Scientist: A glutamate on one of the target's helices sits amid the starting contacts, with several binder side chains gathered around it. The target is an archaeal DUF2007 domain-containing protein: MVYAIFEVKKEDSRKIDEVLKDDLVSRQSITTRDASSLDIDKDAVYVKIEGSEEGIRRAEELFKELSAKKLDEKEAEEINKRMEAQDESAALGLGSVFG

The binder is a nanobody, numbered straight along its chain rather than by an antibody scheme: QVQLVESGGGSVQAGGSLRLSCAASGNVSSIALMGWFRQGPGKEREGVASIHIKYGDTYYTDSVKGRFTISQDNAKNTIYLQMNSLKPEDTAMYFCAGVLRLRTPSGRTILESYWGRGTQVTVSS

The predicted pose of the binder on its target:
Amino acid sequence: MVYAIFEVKKEDSRKIDEVLKDDLVSRQSITTRDASSLDIDKDAVYVKIEGSEEGIRRAEELFKELSAKKLDEKEAEEINKRMEAQDESAALGLGSVFG
Amino acid sequence: QVQLVESGGGSVQAGGSLRLSCAASGNVSSIALMGWFRQGPGKEREGVASIHIKYGDTYYTDSVKGRFTISQDNAKNTIYLQMNSLKPEDTAMYFCAGVLRLRTPSGRTILESYWGRGTQVTVSS
């Protein structure tokens, strides 16, 4: 299993739902987080798509139409770490992201 | 599927030090996050410190920064909490907790949390 993370400008965030409704994309694991919730000072929303390579390529095609940035490996790993830490902290009943 | 066992609690004078240990057993390869929580008399349980097992990143609640250090020994599947400059307000039951990151056959991620029974720390004036 693989994943990709897309950075979408906040002004385009309403259009994210249109990408996520796609038949193939909707079957993948999807995580959406505002940059502010990850302690990142950007006016952006991050969308993680995890699953099949076909599903990820389809998401890439659709996000290109929104001029969204597909994060490179280094950037994606950093954002993914923050997303996972937030989920893990919530599983312990913590209100905010550690680290 | 994970057991967490704390040790190292006890009584100490203000200004003293203690080191807590939490040993994990069972499905330890799935543990993503471990941490220390505490509950003082009449208070709600609060997070103290946590460590991400894979990346080593740490977090501390403000009241313990500079005094407490969380660390890990992955060969022993154990985390530690070094508590220095202890104050009476640090008196609490200290719990080890862990979060397992699991994948279902369908590829979904689930998170399960596990807690130790706790170890008492008492700091006298």

Colleague: That glutamate is the target's Glu88, which forms a salt bridge with binder Arg101. The structures and binding changes here all come from computation, not from the lab.

Scientist: The first step mutates the binder with Ile31Leu and Pro105Ser. Is that a stronger or weaker binder than the starting design?

Colleague: Neither; it's predicted to be about on par. These positions, in CDR1 and CDR3, have no steady target contact before or after, so the start remains the running best.

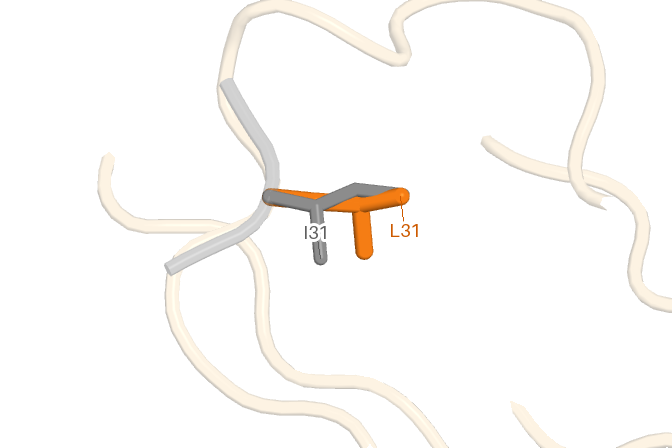
Ile31Leu, with the old side chain gray and the new one orange; target residues, blue in these close-ups, are too distant to appear. Dashes in these pictures mark polar contacts in a single prediction; a bond that most other predictions lack is treated as absent in the text.

Scientist: What's the verdict on Ala32Met with Leu111Phe?

Colleague: Neutral, with predicted binding unchanged, so neither is kept. In CDR1, Met32 only grazes target Glu88, where alanine sat snugly. In CDR3, Phe111 trades target Ala91 for Glu84. The pose shifts, and binder Arg101 swaps its salt bridge from target Glu88 to Glu50. Gains and losses may cancel.

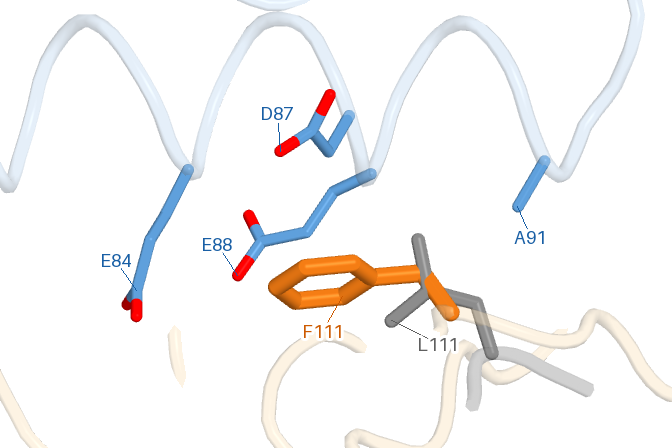
Leu111Phe beside target Glu84, Asp87, Glu88 and Ala91.

Scientist: I'm thinking about His52Phe in CDR2. Worth it?

Colleague: Probably, yes. A gain in binding is predicted, making this the running best. Histidine only brushed target Glu88, whereas phenylalanine rests against Ala85. A nonpolar ring plausibly suits alanine's exposed methyl group. Binder Arg103 also settles against target Glu50.

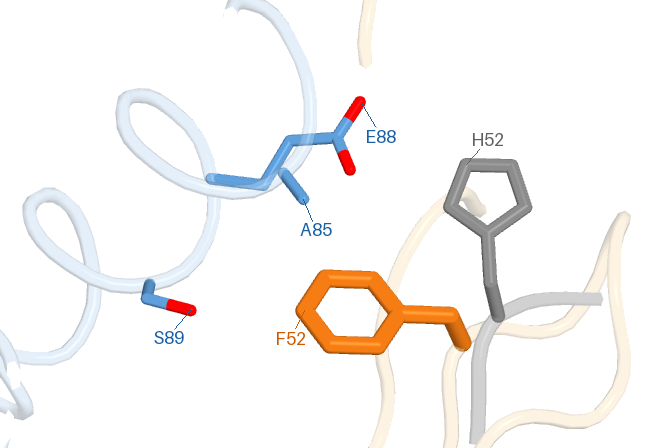
His52Phe with target Ala85, Glu88 and Ser89.

Scientist: I only have budget for variants that improve binding. Does Phe52His with Thr104Asp qualify?

Colleague: It doesn't; predicted binding goes down. His52 hydrogen-bonds to target Glu88 but gives up Ala85, and CDR3 position 104 has no steady contact either way. This fits the previous step's preference for phenylalanine, though adding aspartate near an acidic surface could also contribute.

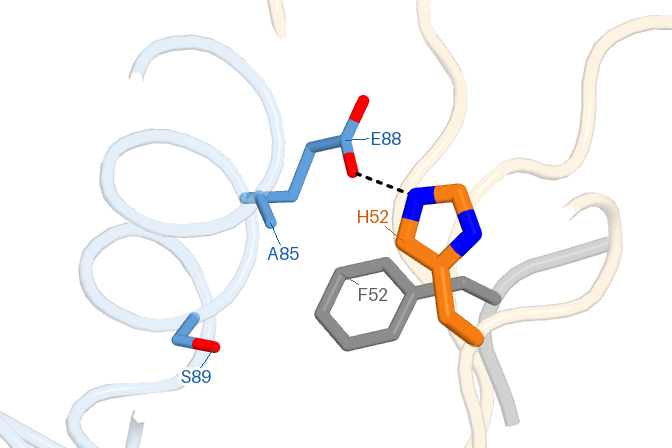
Phe52His with target Ala85, Glu88 and Ser89.

Scientist: Is Arg108His, in CDR3, stronger or weaker than the running best?

Colleague: About level in the predictions, so it isn't kept. Arginine had no steady contact, and histidine just reaches target Ser29. Binder Arg103 also loses its packing against target Glu50.

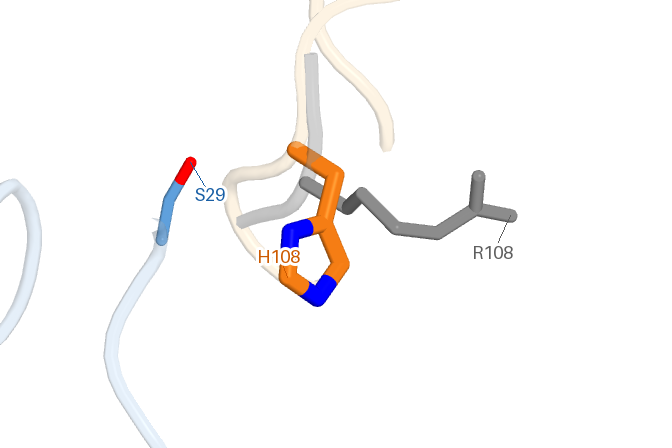
Arg108His near target Ser29.

Scientist: What's the verdict on Thr109Pro with Ser113Thr, both in CDR3?

Colleague: Favourable: predicted binding improves, and both enter the running best. Serine skimmed target Ala91 and Leu92, while Thr113, with its extra methyl, fits against both. Pro109 lightly touches target Ser29 as well as Glu50 and may stiffen the loop. Binder Phe52 also gains target Val97. Either mutation could be responsible.

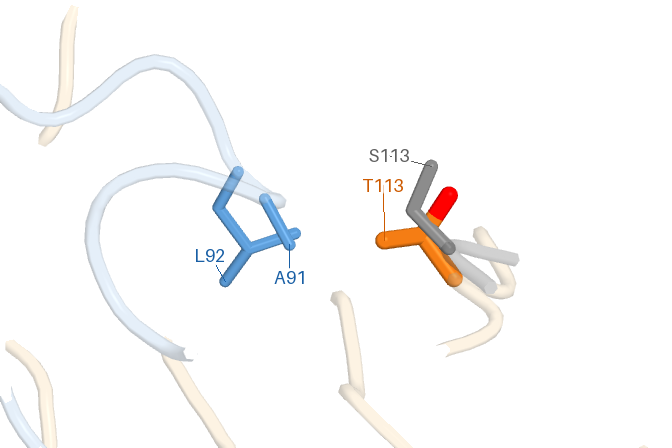
Ser113Thr with target Ala91 and Leu92.

Scientist: Would Lys54Arg in CDR2 be worth making?

Colleague: Not for binding; no change is expected. Lysine had no steady partner, and arginine makes only glancing contact with target Glu77. Binder Trp115 loses target Leu92, and the running best stands.

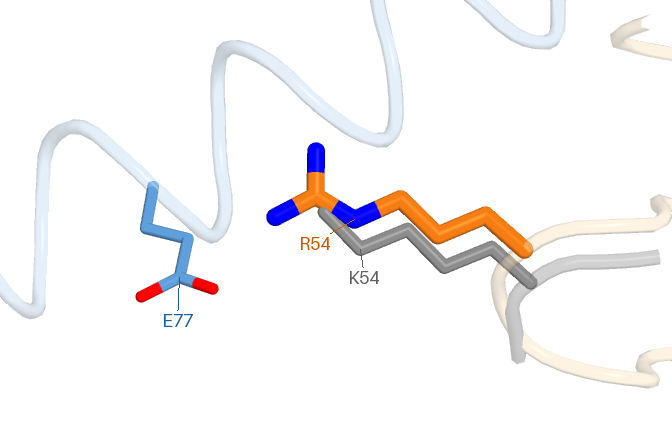
Lys54Arg near target Glu77.

Scientist: Does Tyr55Met earn a place in my budget?

Colleague: It doesn't; modelled binding falls. This CDR2 tyrosine lay against target Lys81, while methionine merely grazes Ala85. Binder Asp57 also loses its salt bridge to Lys81. The flat ring may hold the lysine's flexible chain in place for that pairing.

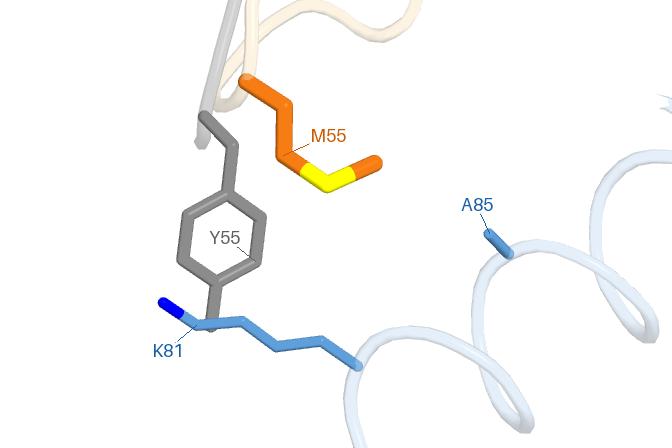
Tyr55Met with target Lys81 and Ala85.

Scientist: Is Arg101Pro with Arg103Lys a stronger or weaker binder?

Colleague: Far weaker, by prediction. In the running best, these CDR3 arginines form salt bridges, Arg101 with target Glu84 and Glu88, and Arg103 with Glu50. Pro101 has no charge and hardly reaches Glu88. Lys103 keeps its charge but only skims target Met1 and Glu50. Losing the bridges is the likely cause, though this step can't divide the cost between the mutations.

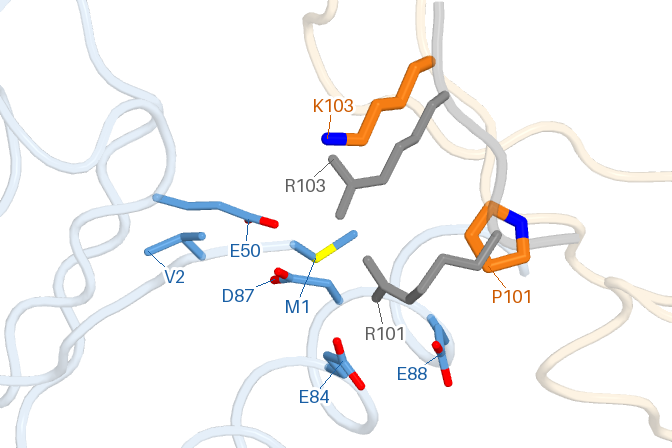
Arg101Pro and Arg103Lys with target residues including Met1, Glu50, Glu84 and Glu88.

Scientist: What's the verdict on Arg101Tyr?

Colleague: Very unfavourable, with much weaker predicted binding. The variant can't be placed reliably on the target, so there are no new contacts to interpret. This mutation does isolate position 101, and it suggests that bulk can't replace a long, positive side chain between two glutamates.

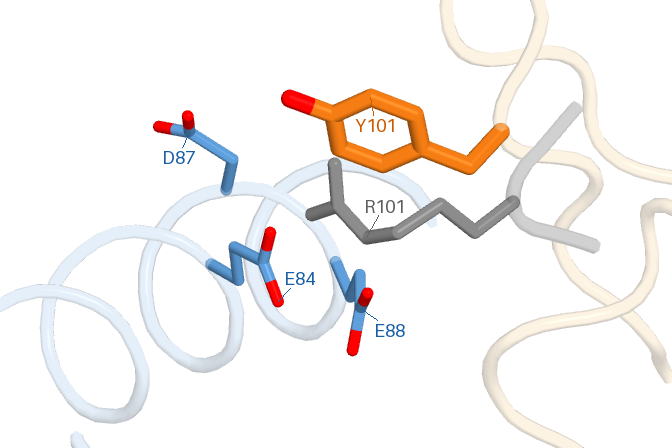
Arg101Tyr with target Glu84, Asp87 and Glu88.

Scientist: I'm considering Met34Val together with Arg108His. Worth it?

Colleague: Probably, yes. Binding is predicted to rise, and both join the running best. His108 nestles against target Gln28 and Ser29, where arginine had no steady contact. Position 34, in CDR1, has none before or after. Arg108His alone was neutral earlier, but that was before Pro109 and Thr113. Those may position the histidine differently, or Val34 may help from within the nanobody.

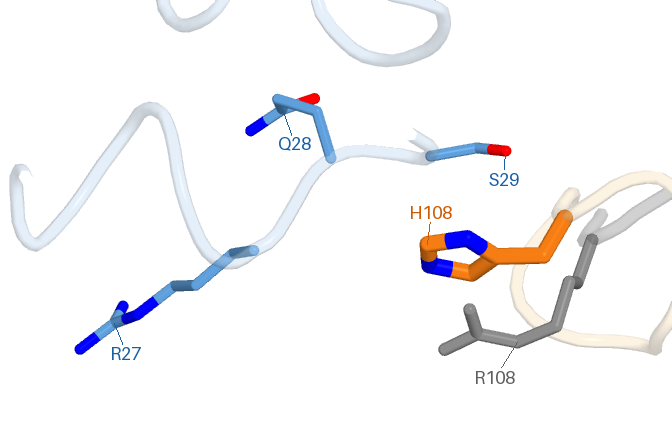
Arg108His with target Arg27, Gln28 and Ser29.

Scientist: Does Gly35Pro, in CDR1, make the cut?

Colleague: No; predicted binding drops sharply. Proline presses against target Leu92, which glycine only brushed, and contacts with target Phe98 appear elsewhere. But binder Val99 loses target Ala91, and Arg101 loses its bridge to Glu84. Proline restricts the backbone and can't donate a backbone hydrogen bond, so it may distort the binding face despite the added contacts.

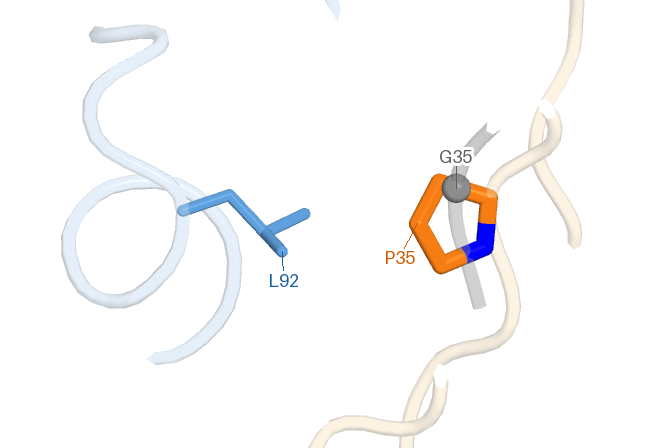
Gly35Pro beside target Leu92.

Scientist: Is Arg103Asn stronger or weaker than the running best?

Colleague: It's predicted to be weaker. Arginine lay against target Met1 and paired with Glu50, while the shorter, neutral asparagine holds neither. Binder His108 gains a hydrogen bond to target Ser29, but it and Pro109 lose their packing there. Reach and charge both seem useful at 103.

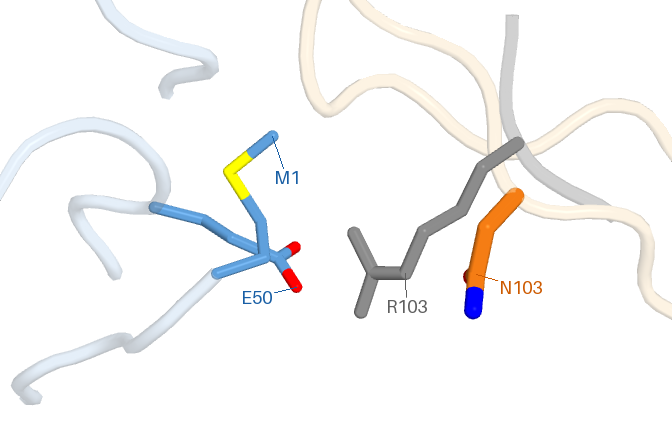
Arg103Asn with target Met1 and Glu50.

Scientist: What's the verdict on Pro109His with Leu111Lys?

Colleague: Strongly unfavourable: predicted binding is much weaker, with no dependable binding arrangement. Pro109 had rested against target Ser29 and Glu50, and Leu111 against Asp87 and Glu88. Lysine might look suited to those acids, but leucine's packing or proline's hold on the loop may matter more. The two effects can't be separated.

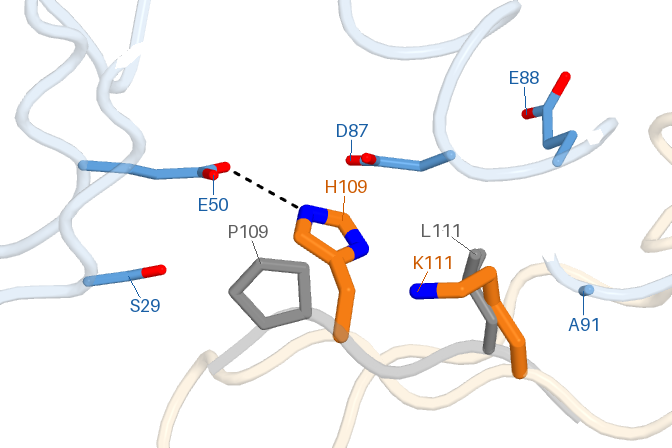
Leu111Lys and Pro109His with target Ser29, Glu50, Asp87, Glu88 and Ala91.

Scientist: How about Ala97Val with His108Thr in CDR3? Worth it?

Colleague: Probably not; binding is predicted to fall. The binder's new Val97 makes fuller contact with target Leu92 than alanine did, but Thr108 lets go of Gln28 and Ser29. Losing the histidine ring is a plausible cause, though crowding by valine isn't excluded.

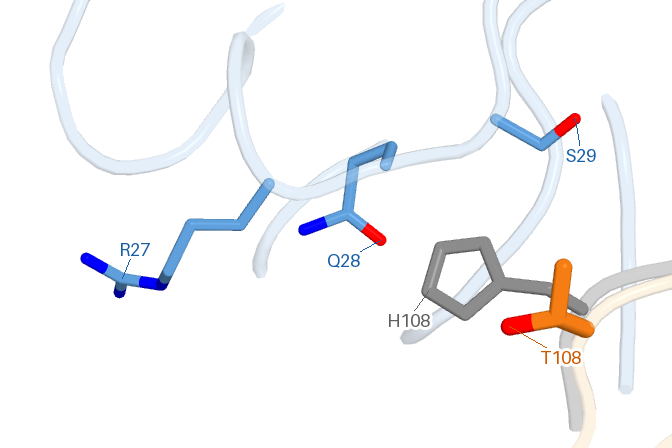
His108Thr with target Arg27, Gln28 and Ser29.

Scientist: Does Asp57Glu with Arg103Pro qualify for the budget?

Colleague: It doesn't; computed binding goes down. In CDR2, Glu57 keeps the salt bridge to target Lys81 and adds some packing. Pro103 loses target Met1 and Glu50, just as asparagine did. That makes position 103 the likelier cause, although Glu57 is untested alone.

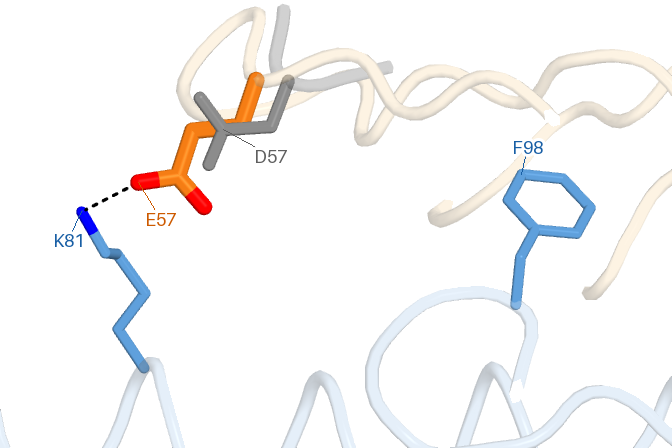
Asp57Glu with target Lys81 and Phe98.

Scientist: Which design is best overall?

Colleague: The one carrying Met34Val, His52Phe, Arg108His, Thr109Pro and Ser113Thr: QVQLVESGGGSVQAGGSLRLSCAASGNVSSIALVGWFRQGPGKEREGVASIFIKYGDTYYTDSVKGRFTISQDNAKNTIYLQMNSLKPEDTAMYFCAGVLRLRTPSGHPILETYWGRGTQVTVSS

It's predicted to bind far better than the start, with moderate confidence in the modelled interface.

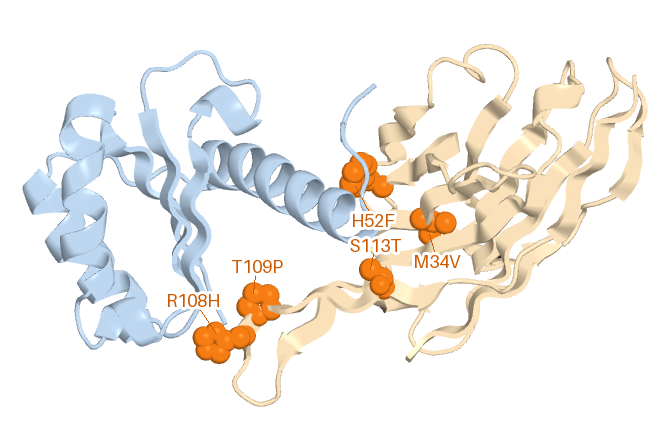
The final complex, with the target pale blue, the binder pale orange and the side chains that differ from the start as orange spheres.

Scientist: So what does this target want from a binder?

Colleague: The predictions favour long, positive side chains facing its glutamates: binder Arg101 for Glu84 and Glu88, and Arg103 for Glu50. Target Lys81 suits an aromatic ring and an acid, supplied by Tyr55 and Asp57, while target Ala85 suits the nonpolar Phe52.

Binder Leu33, Phe37 and Val99 cover the greasy patch around target Leu92, and Leu111 lies along target Asp87 and Glu88. Binder His108 and Pro109 extend the interface to target Gln28 and Ser29. Those two arrived paired with Val34 and Thr113 respectively, so their individual value is less certain.

The predictions argue against replacing either arginine, removing the ring at 55, putting proline at 35, or combining His109 with Lys111. They also caution against gaining a contact at the expense of the existing salt bridges.